# Side-chain changes in a minibinder against a RimI-like enzyme

The target was the ribosomal protein S18 acetylase RimI-like enzyme from Azomonas.

Target sequence: MVHIREKTINDSAAVAEVITLATADLRRVYRPVSKPMKRAILEEKYISKMLVAVDGELIFGVAEYYTKPDSLYIQGLATHPQHRRRGIAQALINAVEEIAIRENKPKLTLSTIKETGNSQIFARLGFIVVNEVRAEEFEGIDGQNVIKVEMVRIRGCST

Starting binder sequence: MEKELKELKEFLKKQKKKLFEGLSSKAFIEEIEEFLKGFPEELQKEILEEAYWFLPARKIPIFN

This is the structural model for those sequences.
Amino acid sequence: MVHIREKTINDSAAVAEVITLATADLRRVYRPVSKPMKRAILEEKYISKMLVAVDGELIFGVAEYYTKPDSLYIQGLATHPQHRRRGIAQALINAVEEIAIRENKPKLTLSTIKETGNSQIFARLGFIVVNEVRAEEFEGIDGQNVIKVEMVRIRGCST
Amino acid sequence: MEKELKELKEFLKKQKKKLFEGLSSKAFIEEIEEFLKGFPEELQKEILEEAYWFLPARKIPIFN
């Protein structure tokens, strides 16, 4: 039985572990580029918050989001690879939507890398594509350009 | 090189915990860069690449 709650400081090591495990498949497709990434760090202007998906004492999923003027932006969404097909991603997104309702934000937004195929997963979770741009913060494993897909889910759109 | 990589991985694990305890993204990268000074360049690149995956500009997969 998975429960969604706000992350606490005592969760920090477990959160780092889940993210490490969940990013393994992404690293076979693309990687961060240091100079654009350092520039992106200096341009950060929103304070993130995190939710965790827990079962007993164990953390199986994480969602990191920013509050923006007209949206909640999901910056990171990770599930433990050994606990797939348990609806953890849907539960985390539903919890972010509940926050959006309370904060009167009309939509959820995110970006993902086209070459991973993850935009199809987010489409099944109710997101639609609204833009595609070259991702300057990342490159493919062989140094090629990769595409950032920007997606939106309108508040109240359930699947 | 196996000993050096082990040392760097343990340091990175510690810094990852600090990041989620509230260390800023800027301080996270700066502290790692400082620690990496003197290690072989290929190890520095490997560790920094892993560190960048933990910053707000990263993309995290869904494994449902």

All structures and shifts in binding described here were predicted, and none was measured.

## Variant 1: E21→N/I62→Y

E21, in the binder's first helix, rested on target I9, while I62, in its tail, grazed target L77 and T79. The variant was expected to be a much weaker binder than the starting sequence. N21 added a hydrogen bond to target S12 and Y62 met target L77 and F122, but binder K16 and F20 lost hydrogen bonds to target T20 and S12, respectively. Those losses may have outweighed the gains.

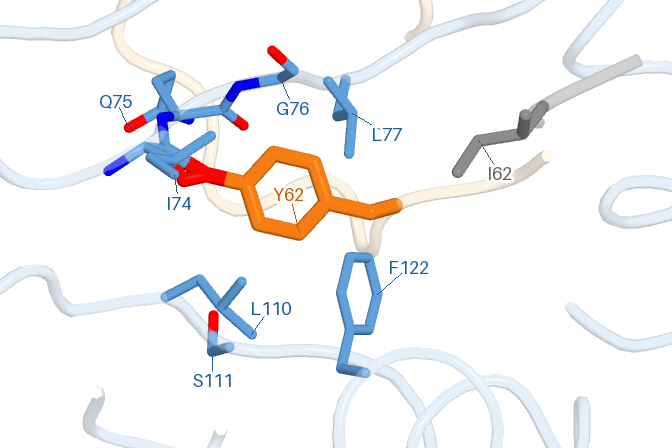
I62→Y near target L77 and F122, with the old binder overlaid on the new pose (old side chain gray, new orange, target blue). Dashes in these pictures mark polar contacts in a single prediction; some don't hold up in repeat predictions, and the text doesn't count them.

## Variant 2: E21→F/Y52→E

The starting binder remained the parent sequence. Its E21 touched target I9, and Y52, in the third helix, lay against target P32, S34, M37 and K38. A much weaker binder was expected. No reliable pose emerged, so contacts could not explain the result, although glutamate seemed a poor substitute for a ring covering proline and methionine.

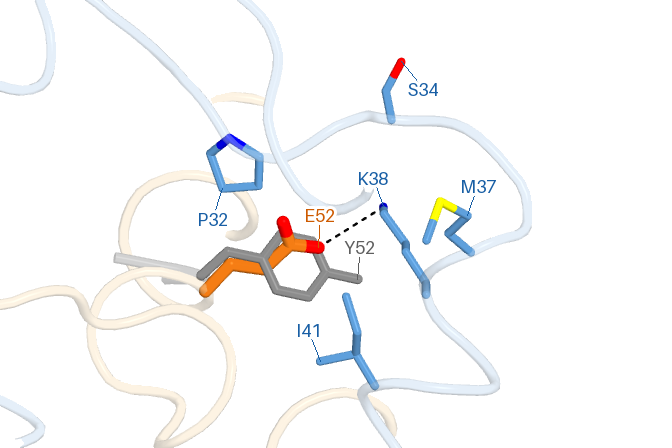
Y52→E with target P32, S34, M37 and K38.

## Variant 3: E50→Q/R58→K

In the binder's third helix, E50 skimmed target T20 and R27, and R58 formed a salt bridge with target E64. Together, the changes were expected to give a weaker binder. Q50 made no lasting contact, and K58 lay against target M37 and F138 without the bridge. Keeping the positive charge apparently did not replace arginine's reach and geometry.

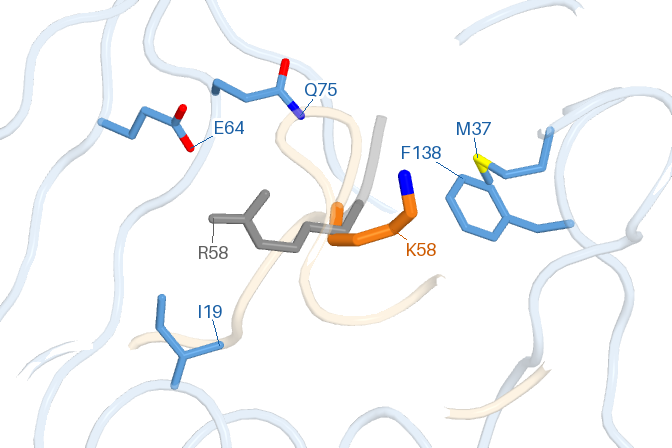
R58→K among target M37, E64 and F138.

## Variant 4: K17→H/K59→P

Binder K17, in the first helix, leaned on target A13, and K59, in the third, brushed target Y73 and S111. This sequence was expected to be a far weaker binder. H17 kept its predecessor's contact and P59 met target S111 and F138, but binder S25 and F54 lost some packing. Proline lacks a backbone amide hydrogen and may have distorted the helix.

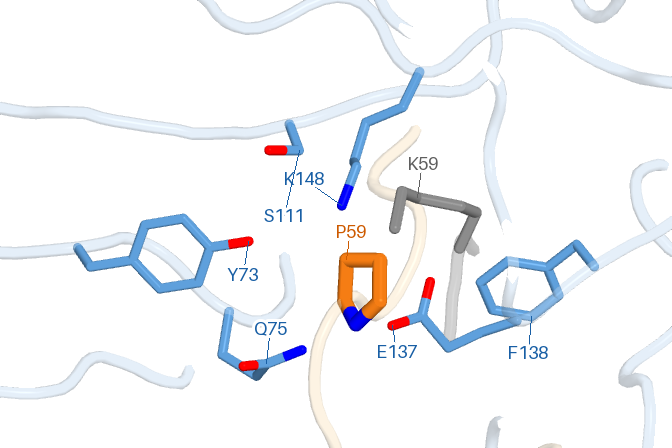
K59→P near target S111 and F138, with the old binder overlaid on the new pose.

## Variant 5: P56→F/F63→I

Binder P56, in the third helix, touched target E44 and had a backbone hydrogen bond to target Q75. In the tail, F63 hardly reached target T79 and R84. The variant was expected to be a stronger binder and became the parent sequence.

The pose shifted. F56 settled against target P32, M37, E137 and F138, while I63 packed against target N118, I121 and F122, with a backbone hydrogen bond to N118. Better hydrophobic packing or the removal of a helical proline could have helped, but neither change was tested alone.

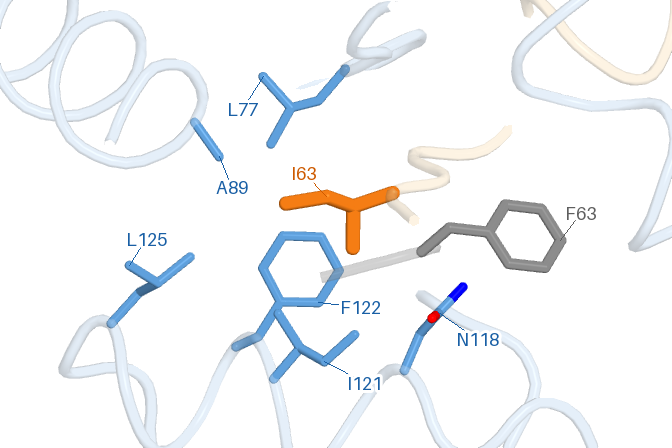
F63→I near target N118, I121 and F122, with the old binder overlaid on the new pose.

## Variant 6: E21→G/N64→M

Binder E21 contacted target I9. The last residue, N64, lay against target R84 and hydrogen-bonded to the backbone of target A22. Compared with the new parent sequence, a weaker binder was expected. G21 kept only faint contact, and M64 stayed on target R84 without the hydrogen bond. Losing the polar amide, or loosening the helix with glycine, could have been responsible.

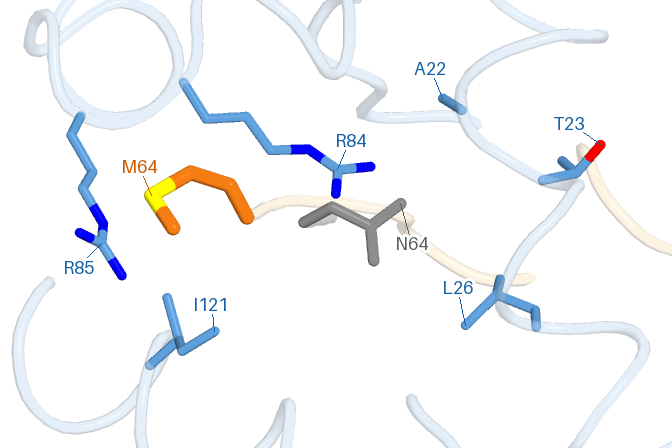
N64→M beside target A22 and R84.

## Variant 7: P61→G/N64→A

In the binder's tail, P61 sat against target Y73, L110 and S111, and N64 engaged target A22 and R84. These changes were expected to make a stronger binder, and both were carried into the parent sequence.

G61 made only light contact, but A64 formed backbone hydrogen bonds to target T79 and R84 and touched target I121. Binder I62 gained a backbone hydrogen bond to target N118, and binder I63 reached target A22 and L26. A more flexible tail with a smaller tip probably seated its backbone and isoleucines better.

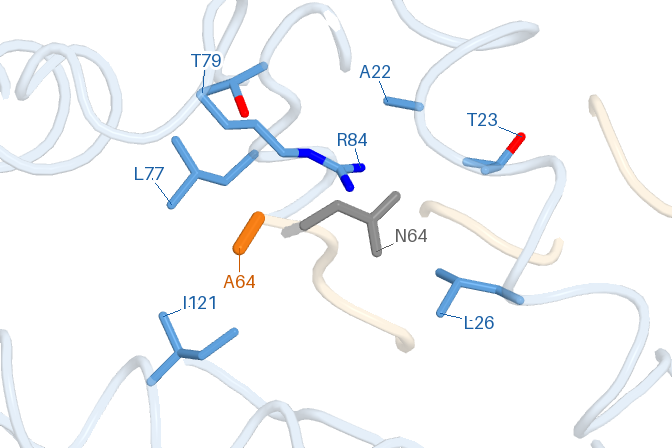
N64→A with target T79, R84 and I121.

## Variant 8: L8→A/F20→I

In the binder's first helix, L8 had no stable target contact. F20 nestled among target K7, S12, V15, A16, I19 and M50, with backbone hydrogen bonds to K7 and S12. The variant was expected to be a comparable binder and was not kept. I20 lost those bonds and target I19 but retained the other packing, suggesting that a branched hydrophobic side chain could serve here.

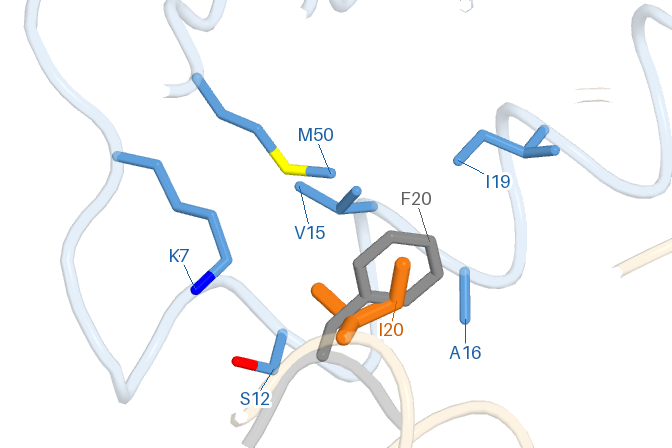
F20→I among target V15, A16, I19 and M50.

## Variant 9: R58→E/G61→R

Binder R58 now rested on target I19 and shared a backbone hydrogen bond with target G76, while binder G61 lightly touched target Y30, S111 and T112. The expectation was a much weaker binder. No dependable pose was available to explain it. Glutamate might have been repelled by target E64, or arginine might have crowded the tail.

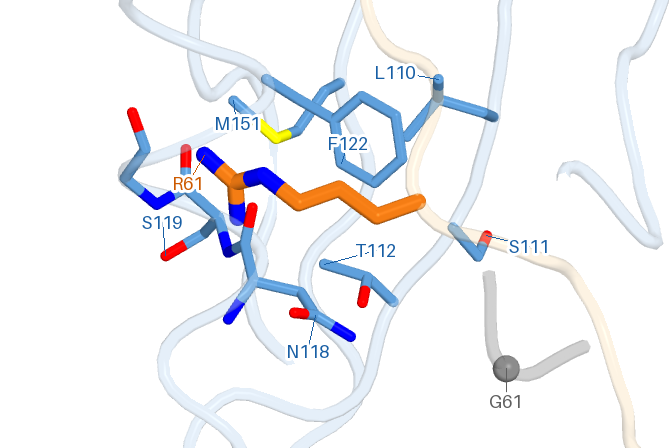
G61→R overlaid on the earlier pose, near target S111, T112 and N118.

## Variant 10: E21→V/F56→M

Binder E21 lay against target I9 and S12, and binder F56 now covered target M37 and I41. Replacing both was expected to yield a far weaker binder. V21 kept only target I9, and M56 exchanged target I41 for F138. Valine's poor fit to helices or the loss of a broad, rigid ring may have mattered, despite new packing elsewhere.

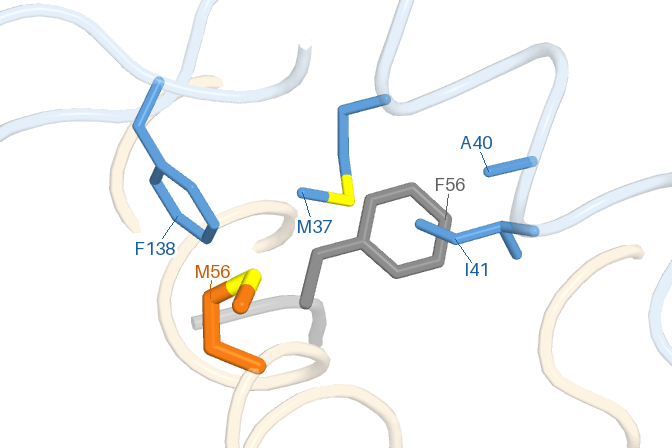
F56→M beside target M37, I41 and F138.

## Variant 11: K16→P/I62→Y

Binder K16, in the first helix, hydrogen-bonded to target T20. Binder I62 contacted target Q75, L77 and F122, with backbone hydrogen bonds to target T112 and N118. The result was expected to be a much weaker binder. P16 lost the lysine's bond, and Y62 moved onto target T23, L26 and G76 through A78, largely the site of binder I63. Proline probably strained the helix, and tyrosine may have pushed the tail out of register.

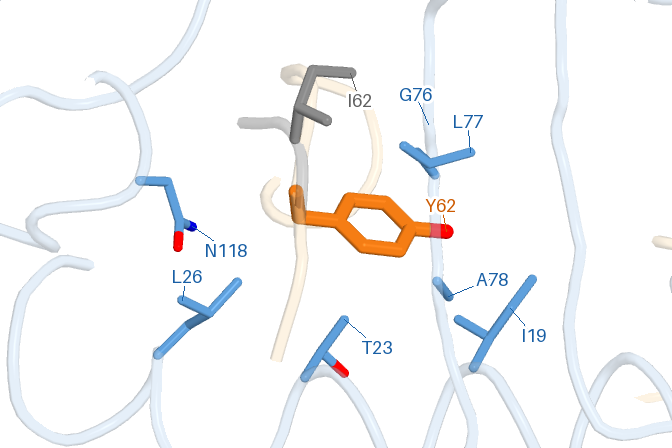
I62→Y among target T23, L26, L77 and A78.

## Variant 12: E21→L/I63→D

Binder E21 touched target I9 and S12. Binder I63 occupied a site formed by target A22, T23, L26, L77 and A78, pairing its backbone with that of L77. A weaker binder was expected from this pair. L21 preserved the glutamate's contacts, but D63 barely engaged the target. A charged carboxylate likely suited this mostly nonpolar site poorly.

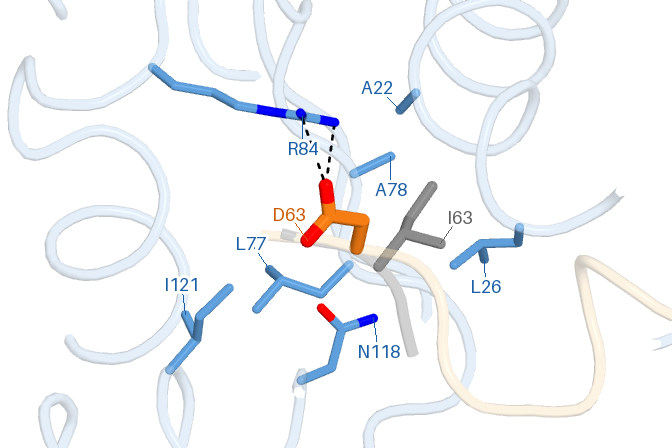
I63→D near target A22, L26 and L77.

## Variant 13: K16→Y/I63→Y

Tyrosines replaced binder K16, which bonded to target T20, and binder I63, which sat by target A22, L26 and L77. The variant was expected to be a weaker binder. Y16 lost the hydrogen bond. Y63 held on to target L77 and reached target I121 but left the rest of the site, perhaps because its ring was too large.

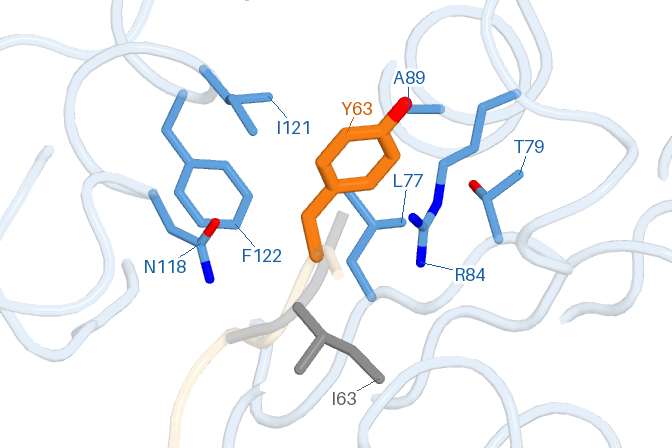
I63→Y with target L77, I121 and F122.

## Variant 14: K17→H/K59→E

Binder K17 rested on target S12 and A13, and binder K59 now formed a salt bridge with target E44. These changes were expected to produce a weaker binder. H17 retained only target A13. E59 lost the bridge, instead touching target Q75 and making a backbone hydrogen bond to target Y73. Repulsion from target E44 plausibly contributed.

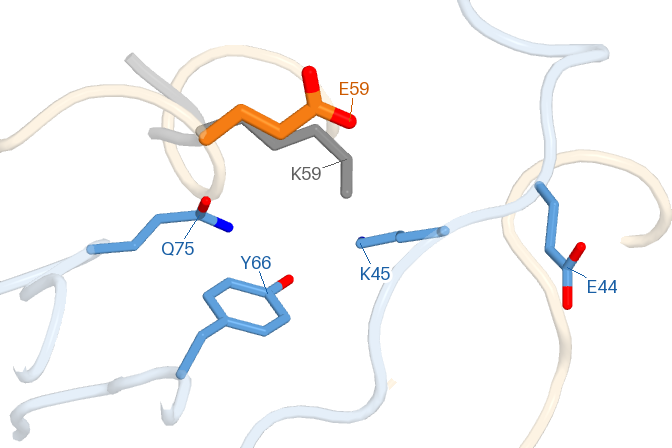
K59→E near target E44 and Q75.

## Variant 15: K17→A/F20→Q

Binder K17 contacted target S12 and A13, while binder F20 covered the patch around target V15, I19 and M50. The expected outcome was a weaker binder. A17 touched only target A13. Q20 kept the backbone hydrogen bonds but no longer packed against target K7, I19 or M50. Because isoleucine had been tolerated without those bonds, nonpolar packing seemed the more important contribution.

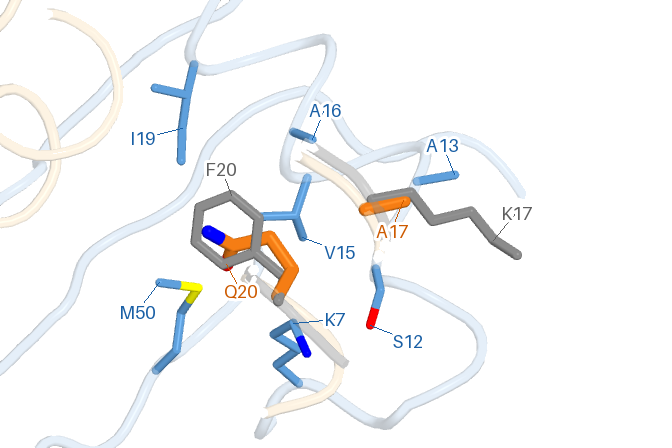
K17→A/F20→Q with target S12, A13, I19 and M50.

## Variant 16: R58→S/I63→G

Binder R58 engaged target I19 and G76, and binder I63 filled the site around target L26 and L77. Shortening both was expected to leave a much weaker binder. S58 and G63 made only glancing contacts, and binder I62 lost its bond to target N118. The larger side chains had probably supplied packing while also holding the backbone in place.

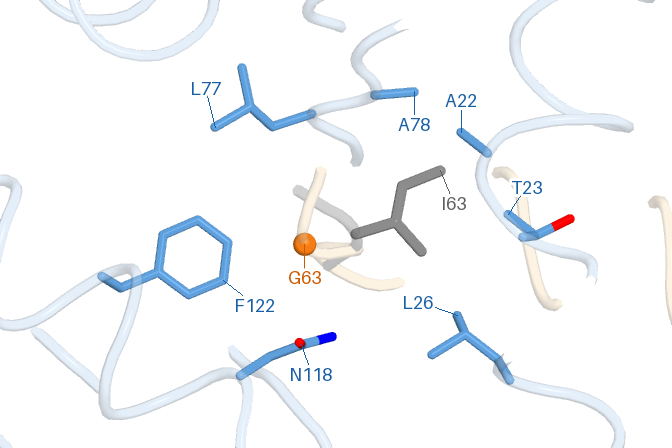
I63→G beside target A22, L26 and L77.

## Variant 17: F20→I/I63→M

Binder F20 lay on the patch containing target I19 and M50, and binder I63 on the one containing target L26 and L77. Neither a stronger nor a weaker binder was expected, and the parent sequence stayed. I20 again kept most of the packing, whereas M63 touched its surroundings only loosely. The contacts did not explain this tolerance, though both replacements were hydrophobic.

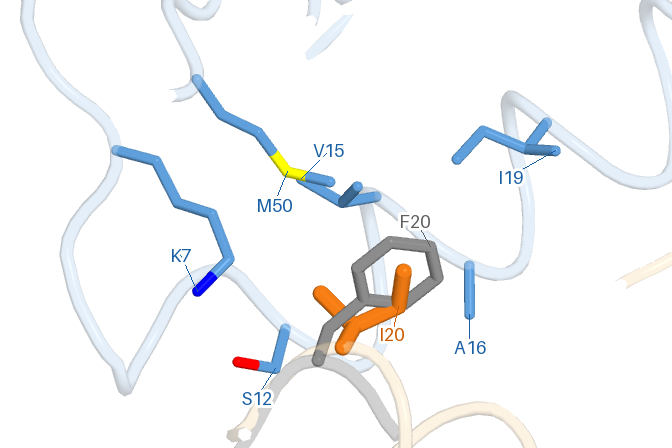
F20→I with target K7, V15, I19 and M50.

## Variant 18: K17→F/K59→Q

Binder K17 leaned on target S12 and A13, and binder K59 paired with target E44. Without these lysines, the sequence was expected to be a far weaker binder. Its placement was too uncertain to assign contacts. Neutral glutamine could not form a salt bridge, which may have been part of the cost.

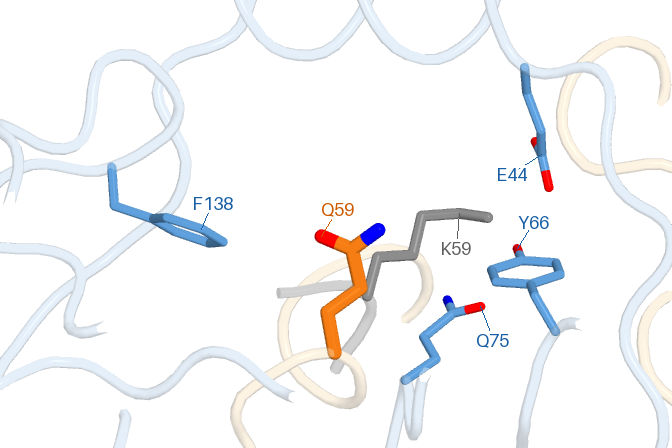
K59→Q near target E44, Y66 and Q75.

## Variant 19: K17→G/R58→Y

Binder K17 touched target S12 and A13, while binder R58 met target I19 and the backbone of target G76. A much weaker binder was expected. Y58 kept target I19 and hydrogen-bonded to target E64 but lost the backbone pairing. G17 made little contact, and binder K16 lost its bond to target T20, possibly because glycine loosened the first helix.

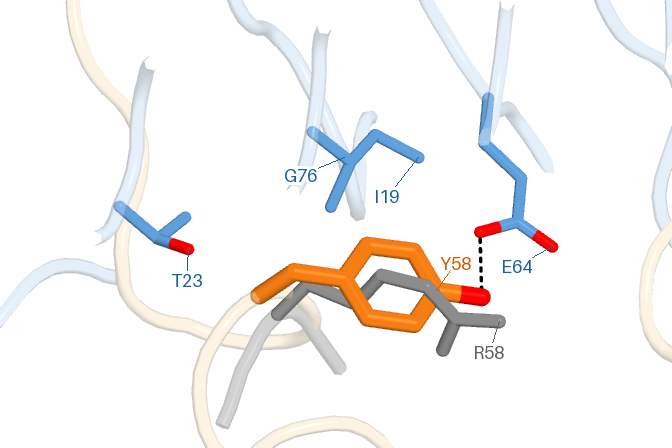
R58→Y among target I19, E64 and G76.

## The final sequence: P56→F/P61→G/F63→I/N64→A

Variant 7, which included the changes from variant 5, was the best overall. It was expected to be a stronger binder than the starting sequence, and its interface was predicted with confidence.

Final binder sequence: MEKELKELKEFLKKQKKKLFEGLSSKAFIEEIEEFLKGFPEELQKEILEEAYWFLFARKIGIIA

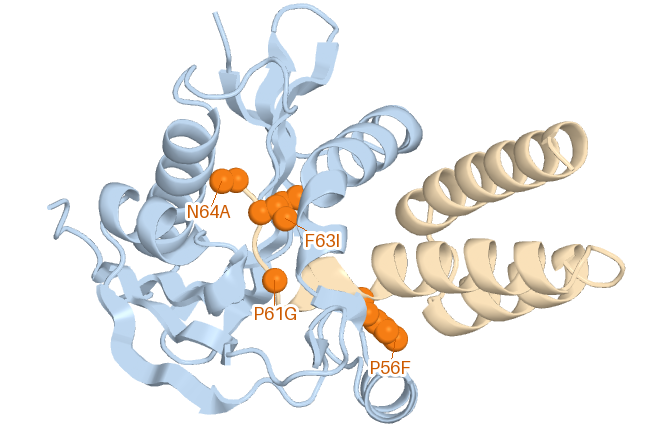
The final complex, with the target pale blue, the binder pale orange and the changed side chains as orange spheres.

## What the predictions favored

In the binder's first helix, the predictions favored phenylalanine or isoleucine at position 20, against target V15, A16 and M50, with K16, K17 and E21 retained around it.

In the third helix, they favored aromatic F56 against target M37 and I41, long R58 beside target I19, and positive K59 opposite target E44. Binder W53, near target T23 through P32, and binder F54, on target A16 and I19, also carried the interface but were never varied.

In the tail, they favored small residues at binder positions 61 and 64, isoleucine at 62, and isoleucine or methionine at 63, with the final design's backbone hydrogen-bonding along the target.

Changes to avoid in the binder included proline or glycine within helices, acidic residues at 52, 58, 59 or 63, glutamine at 20, glycine at 63, and tyrosine at 62 or 63. Because changes always came in pairs, each single-position preference remained an inference.